How can a small protein grip a surface where charged loops lie beside exposed backbone and a few nonpolar side chains? Charges need partners, polar groups need hydrogen bonds to replace those with water, and nonpolar groups need a close fit. This site on a ChrR-like cupin domain-containing protein from Dongiaceae presents all three problems.

Target sequence, possibly one domain of the protein: MSDSVPGRRVVVTRSVPFHDYDMEGPLQRDMSYLPLSYRDDTKEGCYLMRMDPGAVTIAHDHPGFEEFMVLEGELVDSDGRRFRAGDFVSYQPGTRHNSWTESGCLLVVFEWGVRRAAPAGAPTGG

Starting minibinder, 89 residues long: MSKKIEDLAYKLRKHIAMAEENPKAFLSFSKYLLRDVSEEDIEKLKEEDPELGEQLKELYKRAKERVEKGELGENPEEFWEEFKEFLGR

Predicted complex (target, then binder):
């Protein structure tokens, strides 16, 4: 789309449908997402995540920072801590957690720092 | 099976699979059931998947009993262990 500000990209999120959530393995029917700046080739950027009422995430490892802000509803972390609209949460690389929502939620999720975290790998003499 | 019932079945299986690691989420899922799921929904699930439907019915019953006693949020580990015994695990 033509834009009068070079390098600017705009997503009008209210008019774009969410995708089925298949970013991290098999399709999860209780979640959906909308990529904003997220790039599959770098695994970095931001996207919206929508969780249905009663949804739970599957615990998994992140190679970089994972951060989010709750836009609507609420989210409960594995330790029982509740986050509400306006709360911001940041996880350092290697943090493993899962979350759930009773009433549903909408998050903006930021993933970054993958390149700095990635090379530490398993070449420790096999 | 309607979309609502398919989603309910999916969520129930997912929560049961994860409950050992996260009994708090399992108990919280019971709050969702009491709010958003009707007895008609349970019967519809039983028609499509009798075993899963009976599991849902029992979970709903146990959650309701705790609400009636004012104890729904208490002892998530015990809640899961008792339900696990019902499942035969």
């Amino acid at each position: 789309m033509s834009d009068s500000v070079p390098g600017r990209r705009v997503v009008v999120t209210r008019s774009v449908p969410f995708h089925d959530y298949d970013m991290e393995g098999p399709l999860q029917r209780d979640m959906s997402y909308l990529p904003l700046s997220y790039r599959d080739d770098t695994k970095e950027g931001c996207y919206l995540m929508r969780m249905d009422p009663g949804a739970v995430t599957i615990a998994h490892d992140h190679p970089g920072f994972e951060e989010f802000m709750v836009l609507e509803g609420e989210l409960v972390d594995s330790d029982g801590r509740r986050f509400r609209a306006g709360d911001f949460v940041s996880y350092q690389p290697g943090t493993r957690h899962n979350s759930w929502t009773e009433s549903g939620c909408l998050l903006v999720v930021f993933e970054w720092g993958v390149r700095r975290a990635a090379p530490a790998g398993a070449p420790t003499g096999g | 099976m309607s979309k609502k019932i398919e989603d309910l079945a999916y969520k129930l299986r997912k929560h049961i699979a994860m409950a050992e690691e996260n009994p708090k989420a399992f108990l919280s899922f019971s709050k969702y059931l009491l709010r958003d799921v009707s007895e008609e929904d349970i019967e519809k699930l039983k028609e499509e998947d009798p075993e899963l439907g009976e599991q849902l019915k029992e979970l709903y019953k146990r959650a309701k009993e705790r609400v009636e006693k004012g104890e729904l949020g208490e002892n998530p580990e015990e809640f899961w262990e008792e339900f696990k015994e019902f499942l035969g695990r």

The structures and binding outcomes described here are all predictions, with no affinity measurements behind them.

At the start, the binder's first helix runs past target Gln28, Arg29 and Asp30 toward Val56, while its second helix faces target Trp100 and Glu102. Each step makes changes to the baseline, meaning the best binder so far.

What happens with glutamate in place of Lys61 and lysine in place of Glu77?

Prediction: The modelled interaction gets weaker. These binder residues, in the fourth and fifth helices, have no lasting contact with the target, yet swapping their charges leaves the binder's placement uncertain. The contacts do not explain the loss, and the starting design remains the baseline.

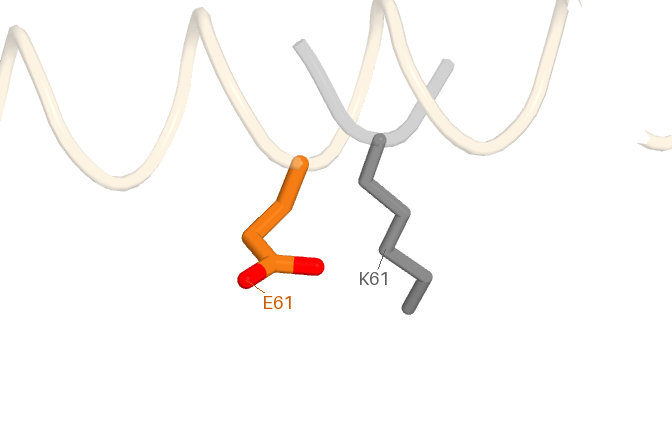
Glutamate in place of Lys61 is shown with the old side chain gray and the new one orange; target residues, blue in close-ups, are too distant to appear here. Throughout, dashed lines are the polar contacts of just the one model drawn; the text goes by what most predictions agree on, which may be fewer bonds.

How does the binder fare with arginine in place of Asp7 and tyrosine in place of Ser28?

Prediction: It comes out far behind, with no reliable binding arrangement. In the baseline, binder Asp7 forms a salt bridge with target Arg29, and binder Ser28 hydrogen-bonds to target Trp100 and Glu102. Arginine could turn attraction into repulsion, and tyrosine may be too bulky, but their effects cannot be separated.

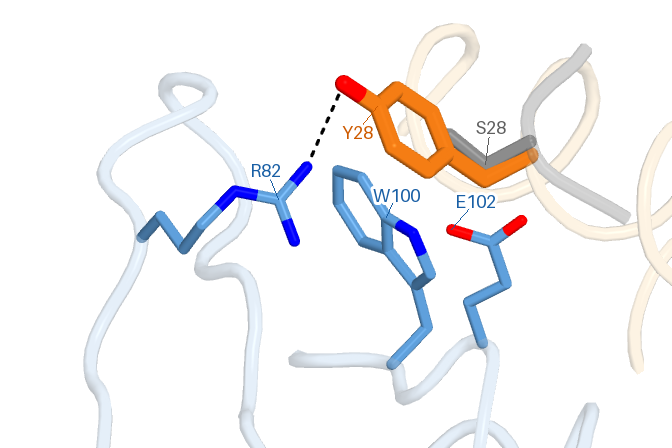
Tyrosine in place of Ser28, with target Arg82, Trp100 and Glu102.

What if the second helix carries tyrosine in place of Lys24 and arginine in place of each of Ser28, Lys31 and Tyr32?

Prediction: The combination is expected to be severely damaging. The original residues together touch target Asp79, Trp100, Glu102, Pro53 and Gly54, whereas the variant cannot be placed with confidence. Three long, positive side chains may crowd and repel one another, even with an acidic partner nearby.

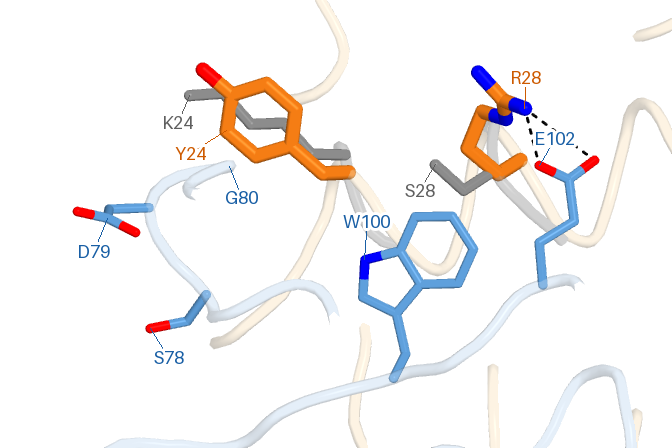
Arginine in place of Ser28 and tyrosine in place of Lys24, with target Asp79, Trp100 and Glu102.

What follows from asparagine in place of His15 and arginine in place of Lys31?

Prediction: The modelled interaction gets stronger, and both changes enter the baseline. On the first helix, Asn15 keeps histidine's hydrogen bond to the backbone of target Gly54 but gives up its contact with target Val56. On the second, Arg31 preserves the salt bridge to target Glu102 without lysine's close approach to the positive target Arg82. Binder Arg35 also gains a salt bridge to that glutamate. Better charge pairing is a plausible reason, though neither change is tested alone.

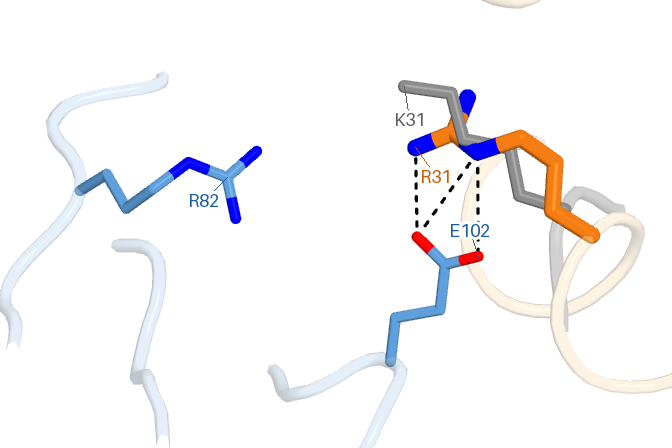
Arginine in place of Lys31, with target Arg82 and Glu102.

What is the effect of glutamate in place of both Lys3 and Asp7, with histidine in place of both Lys24 and Ser28?

Prediction: Computed binding is much weaker, and the docking becomes uncertain. Binder Glu3 removes a positive charge near target Arg29, which looks helpful in isolation. However, lengthening binder Asp7 may disturb its salt bridge to that arginine, and the histidines replace two residues resting against target Trp100.

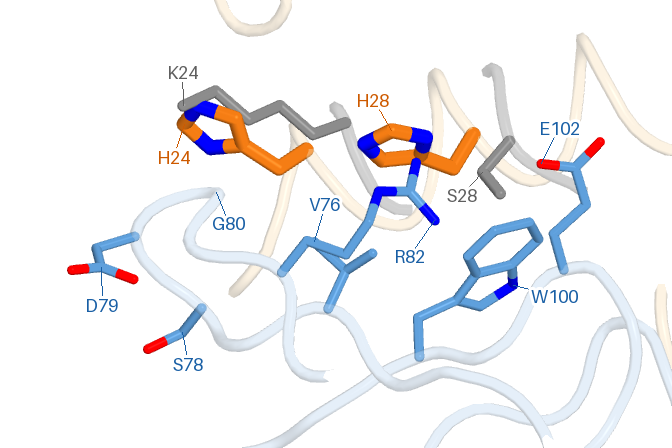
Histidine in place of Ser28 and Lys24, with target Asp79, Arg82, Trp100 and Glu102.

How does the first helix respond to arginine in place of Glu6 and tyrosine in place of Asp7?

Prediction: The predicted effect is strongly negative. Both original acids form salt bridges with target Arg29, and no dependable complex emerges after their replacement. A likely reason is that this arginine loses its negative partners and is offered another positive charge.

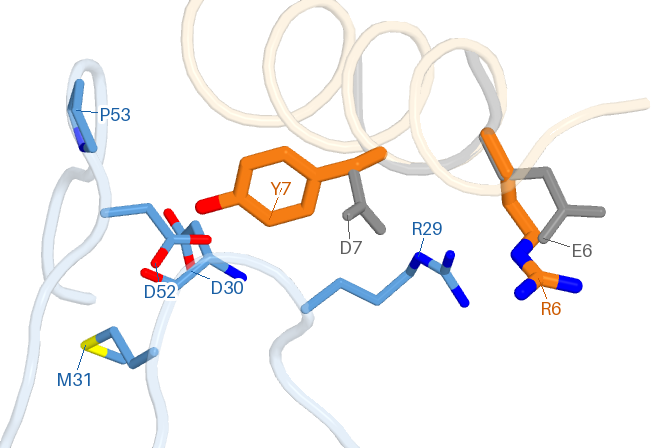
Tyrosine in place of Asp7 and arginine in place of Glu6, overlaid on the earlier pose near target Arg29, Asp30 and Asp52.

What comes of tryptophan in place of both Asp7 and Lys14, aspartate in place of Tyr10, and histidine in place of Lys24?

Prediction: This variant falls far behind in the prediction, and its position is unresolved. Binder Lys14 normally pairs with target Asp30, hydrogen-bonds to target Gln28 and the Val56 backbone, and lies against target Ile58. Tryptophan cannot supply that flexible chain with a charged tip. The other changes may also cost the bridge to target Arg29 and packing against its loop and target Trp100.

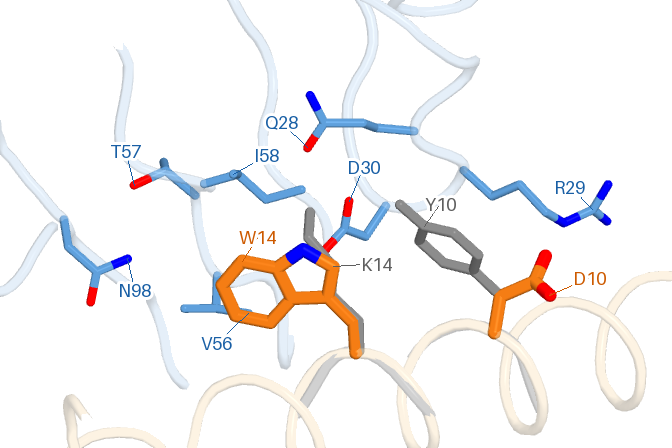
Tryptophan in place of Lys14 and aspartate in place of Tyr10, overlaid on the earlier pose with target Gln28, Arg29, Asp30 and Val56.

What about isoleucine in place of Asp7 and threonine in place of Ser28?

Prediction: The modelled interaction gets much weaker, with no trustworthy geometry. Isoleucine cannot reproduce the salt bridge to target Arg29. Threonine keeps serine's hydroxyl but adds a methyl group beside target Trp100. Both newcomers also branch close to the backbone, which may suit these helices poorly.

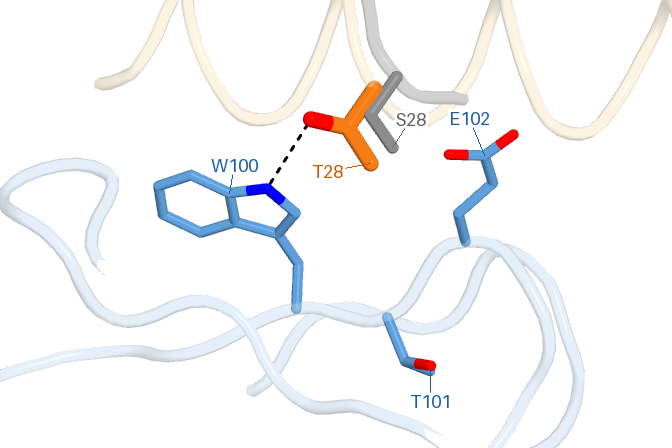
Threonine in place of Ser28, with target Trp100, Thr101 and Glu102.

What happens with valine in place of Leu27, phenylalanine in place of Tyr60, lysine in place of Glu68 and tyrosine in place of Glu77?

Prediction: The set is predicted to be advantageous, and all four changes join the baseline. These positions in the second, fourth and fifth helices make no persistent target contact before or after. Binder Lys24 even loses its hydrogen bond to the backbone of target Asp79. The contacts do not account for the gain, although an effect on the binder's own fold is possible.

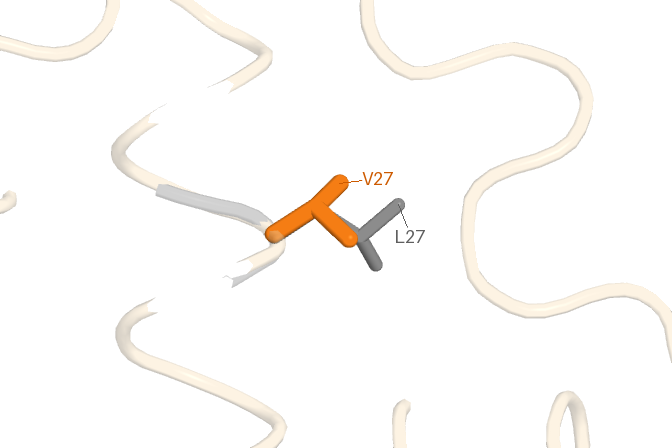
Valine in place of Leu27, with no target residue near enough to draw.

How does the design fare with tryptophan in place of Tyr10 and lysine in place of Arg35?

Prediction: Predicted binding is much weaker. Binder Trp10 still lies against target Gln28, Arg29 and Asp30, and binder Lys35 retains the salt bridge to target Glu102, though not arginine's packing there. Meanwhile, binder Lys14 loses its packing against target Asp30 and Ile58. Preserving a ring and a charge apparently does not preserve the surrounding fit.

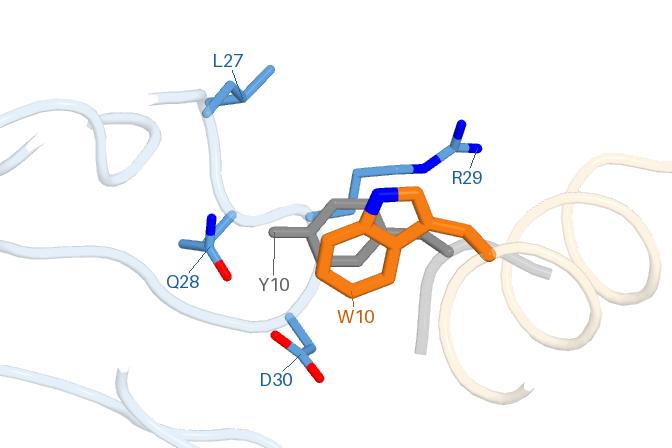
Tryptophan in place of Tyr10, with target Leu27, Gln28, Arg29 and Asp30.

What if the second helix has threonine in place of Ser28 and proline in place of Arg31?

Prediction: The pair is expected to be highly damaging. The binder shifts, with Thr28 meeting target Ser78 instead of Trp100, and Pro31 giving up the bridge to target Glu102. Binder Glu6 and Tyr10 gain hydrogen bonds, but binder Lys11 loses its contacts with target Asp30 and Pro53. Proline lacks the backbone hydrogen that helices use for bonding, so distortion may contribute.

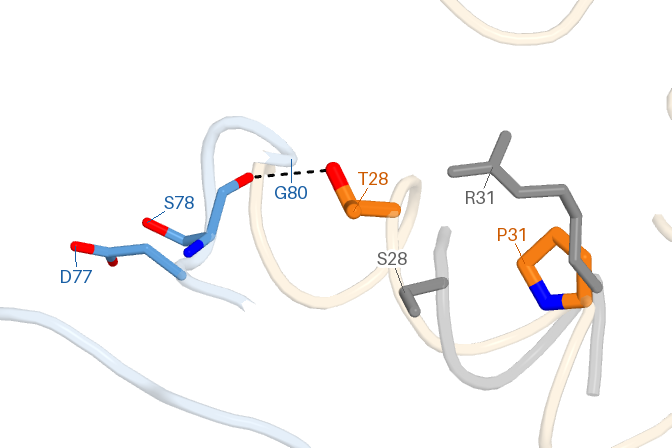
Threonine in place of Ser28 and proline in place of Arg31, with the old binder overlaid on the new pose near target Asp77, Ser78 and Gly80.

What results from valine in place of Leu33 and lysine in place of Glu43?

Prediction: The computed effect is strongly negative. Neither position, in the second and third helices respectively, touches the target consistently in either design. The contacts leave this loss unexplained.

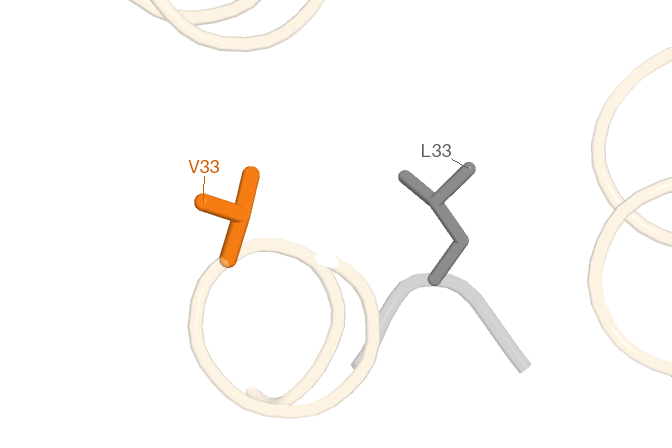
Valine in place of Leu33, with the old binder overlaid on the new pose and no target residue within drawing range.

How does the baseline respond to arginine in place of both Lys3 and Tyr10, alanine in place of Glu6, and tryptophan in place of Phe29?

Prediction: Modelled binding becomes far weaker, and no clear docking arrangement remains. Target Arg29 loses an acidic partner and an aromatic neighbor, and may be repelled by the new arginines. On the second helix, binder Phe29 sits against target Gly54, where a larger ring might not fit.

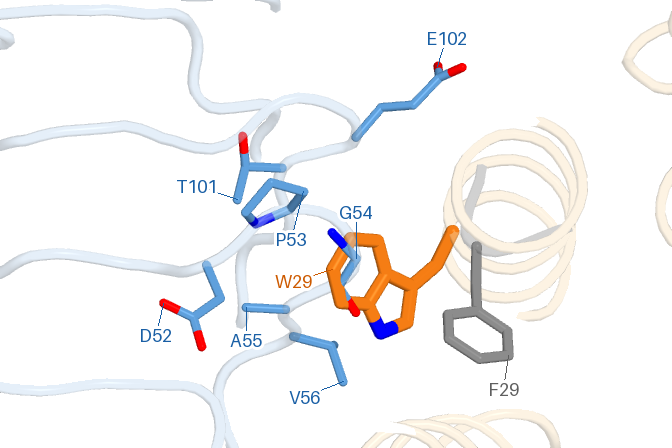
Tryptophan in place of Phe29, overlaid on the earlier pose with target Pro53, Gly54 and Val56.

What follows from glutamate in place of Lys3, methionine in place of Ala25, asparagine in place of Tyr32 and histidine in place of Arg35?

Prediction: The design comes out far behind, its placement in doubt. In the baseline's second helix, Ala25 fits against target Trp100, Tyr32 covers target Pro53 and Gly54, and Arg35 pairs with target Glu102. Added bulk, a lost ring and a lost charge could together outweigh any benefit from an acid near target Arg29.

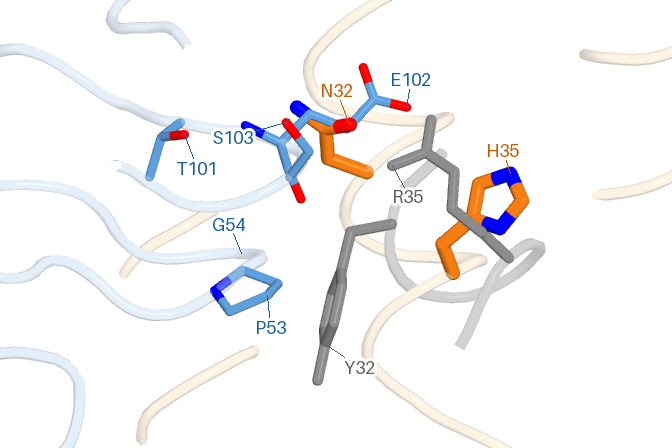
Asparagine in place of Tyr32 and histidine in place of Arg35, overlaid on the earlier pose with target Pro53, Gly54 and Glu102.

What if glutamate in place of Lys3 accompanies arginine in place of Asn15, glutamine in place of Met18 and aspartate in place of Arg35?

Prediction: Expected binding is much weaker, without a convincing complex. Arginine may crowd the spot where binder Asn15 bonds to target Gly54, and glutamine is more polar than the methionine covering target Val56 and Ile58. Aspartate would offer target Glu102 a like charge where it had a salt bridge.

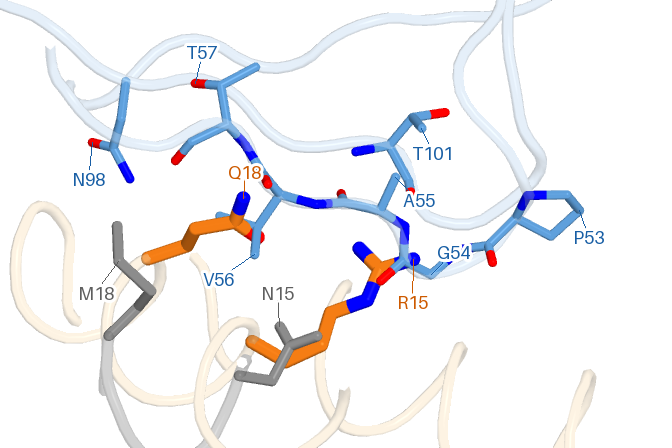
Glutamine in place of Met18 and arginine in place of Asn15, overlaid on the earlier pose with target Gly54, Val56 and Asn98.

What is the effect of valine in place of Met18 and phenylalanine in place of Trp80?

Prediction: The modelled interaction gets far weaker. Binder Val18 still touches target Val56 but no longer reaches Ile58. Binder Lys14 also loses packing against target Asp30, and binder Asn22 its hydrogen bond to target Asn98. Shorter reach is a plausible cause, though the fifth-helix change, which has no steady target contact, could affect the fold.

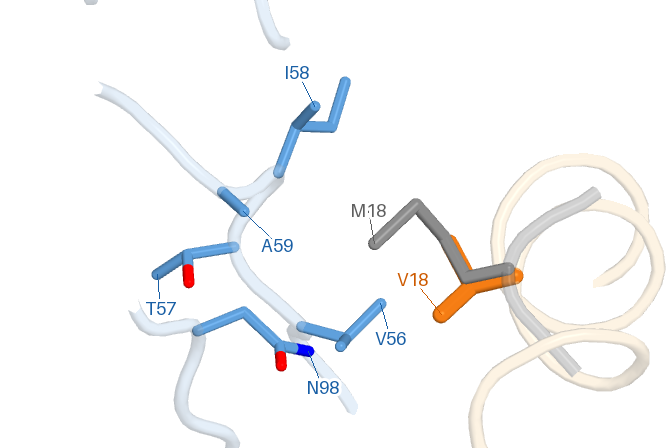
Valine in place of Met18, with target Val56, Ile58 and Asn98.

The best design overall comes from the ninth step. It carries asparagine in place of His15, valine in place of Leu27, arginine in place of Lys31, phenylalanine in place of Tyr60, lysine in place of Glu68 and tyrosine in place of Glu77. It comes out far ahead of the start in the prediction, with moderate confidence in its interface.

Final sequence: MSKKIEDLAYKLRKNIAMAEENPKAFVSFSRYLLRDVSEEDIEKLKEEDPELGEQLKELFKRAKERVKKGELGENPYEFWEEFKEFLGR

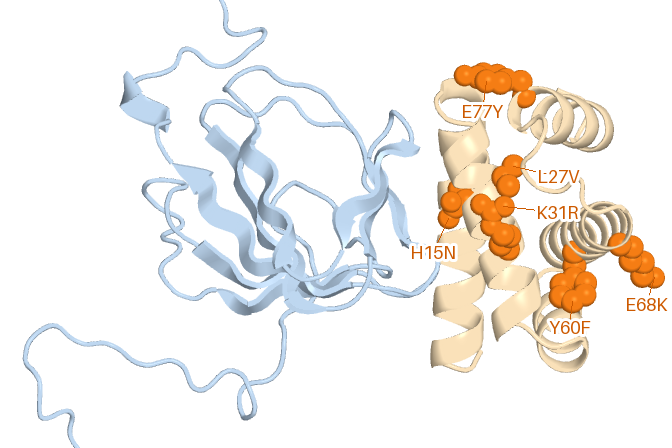
The whole final complex, with the target pale blue, the binder pale orange and side chains that differ from the start as orange spheres.

On the binder's first helix, the predictions favor acidic Glu6 and Asp7 facing target Arg29, with the ring of binder Tyr10 against the same loop. They favor Lys14 to pair with target Asp30, compact polar Asn15 for the backbone of target Gly54, and long nonpolar Met18 across target Val56 and Ile58. On the second helix, they favor small Ala25 and Ser28 beside target Trp100, aromatic Phe29 and Tyr32 over target Gly54, and Arg31 and Arg35 around target Glu102.

Because the changes come in groups, each preference is an inference, and positions away from the interface matter too. The predictions argue against removing the acids near target Arg29, crowding target Trp100, shortening binder Met18, or putting proline or an acid opposite target Glu102.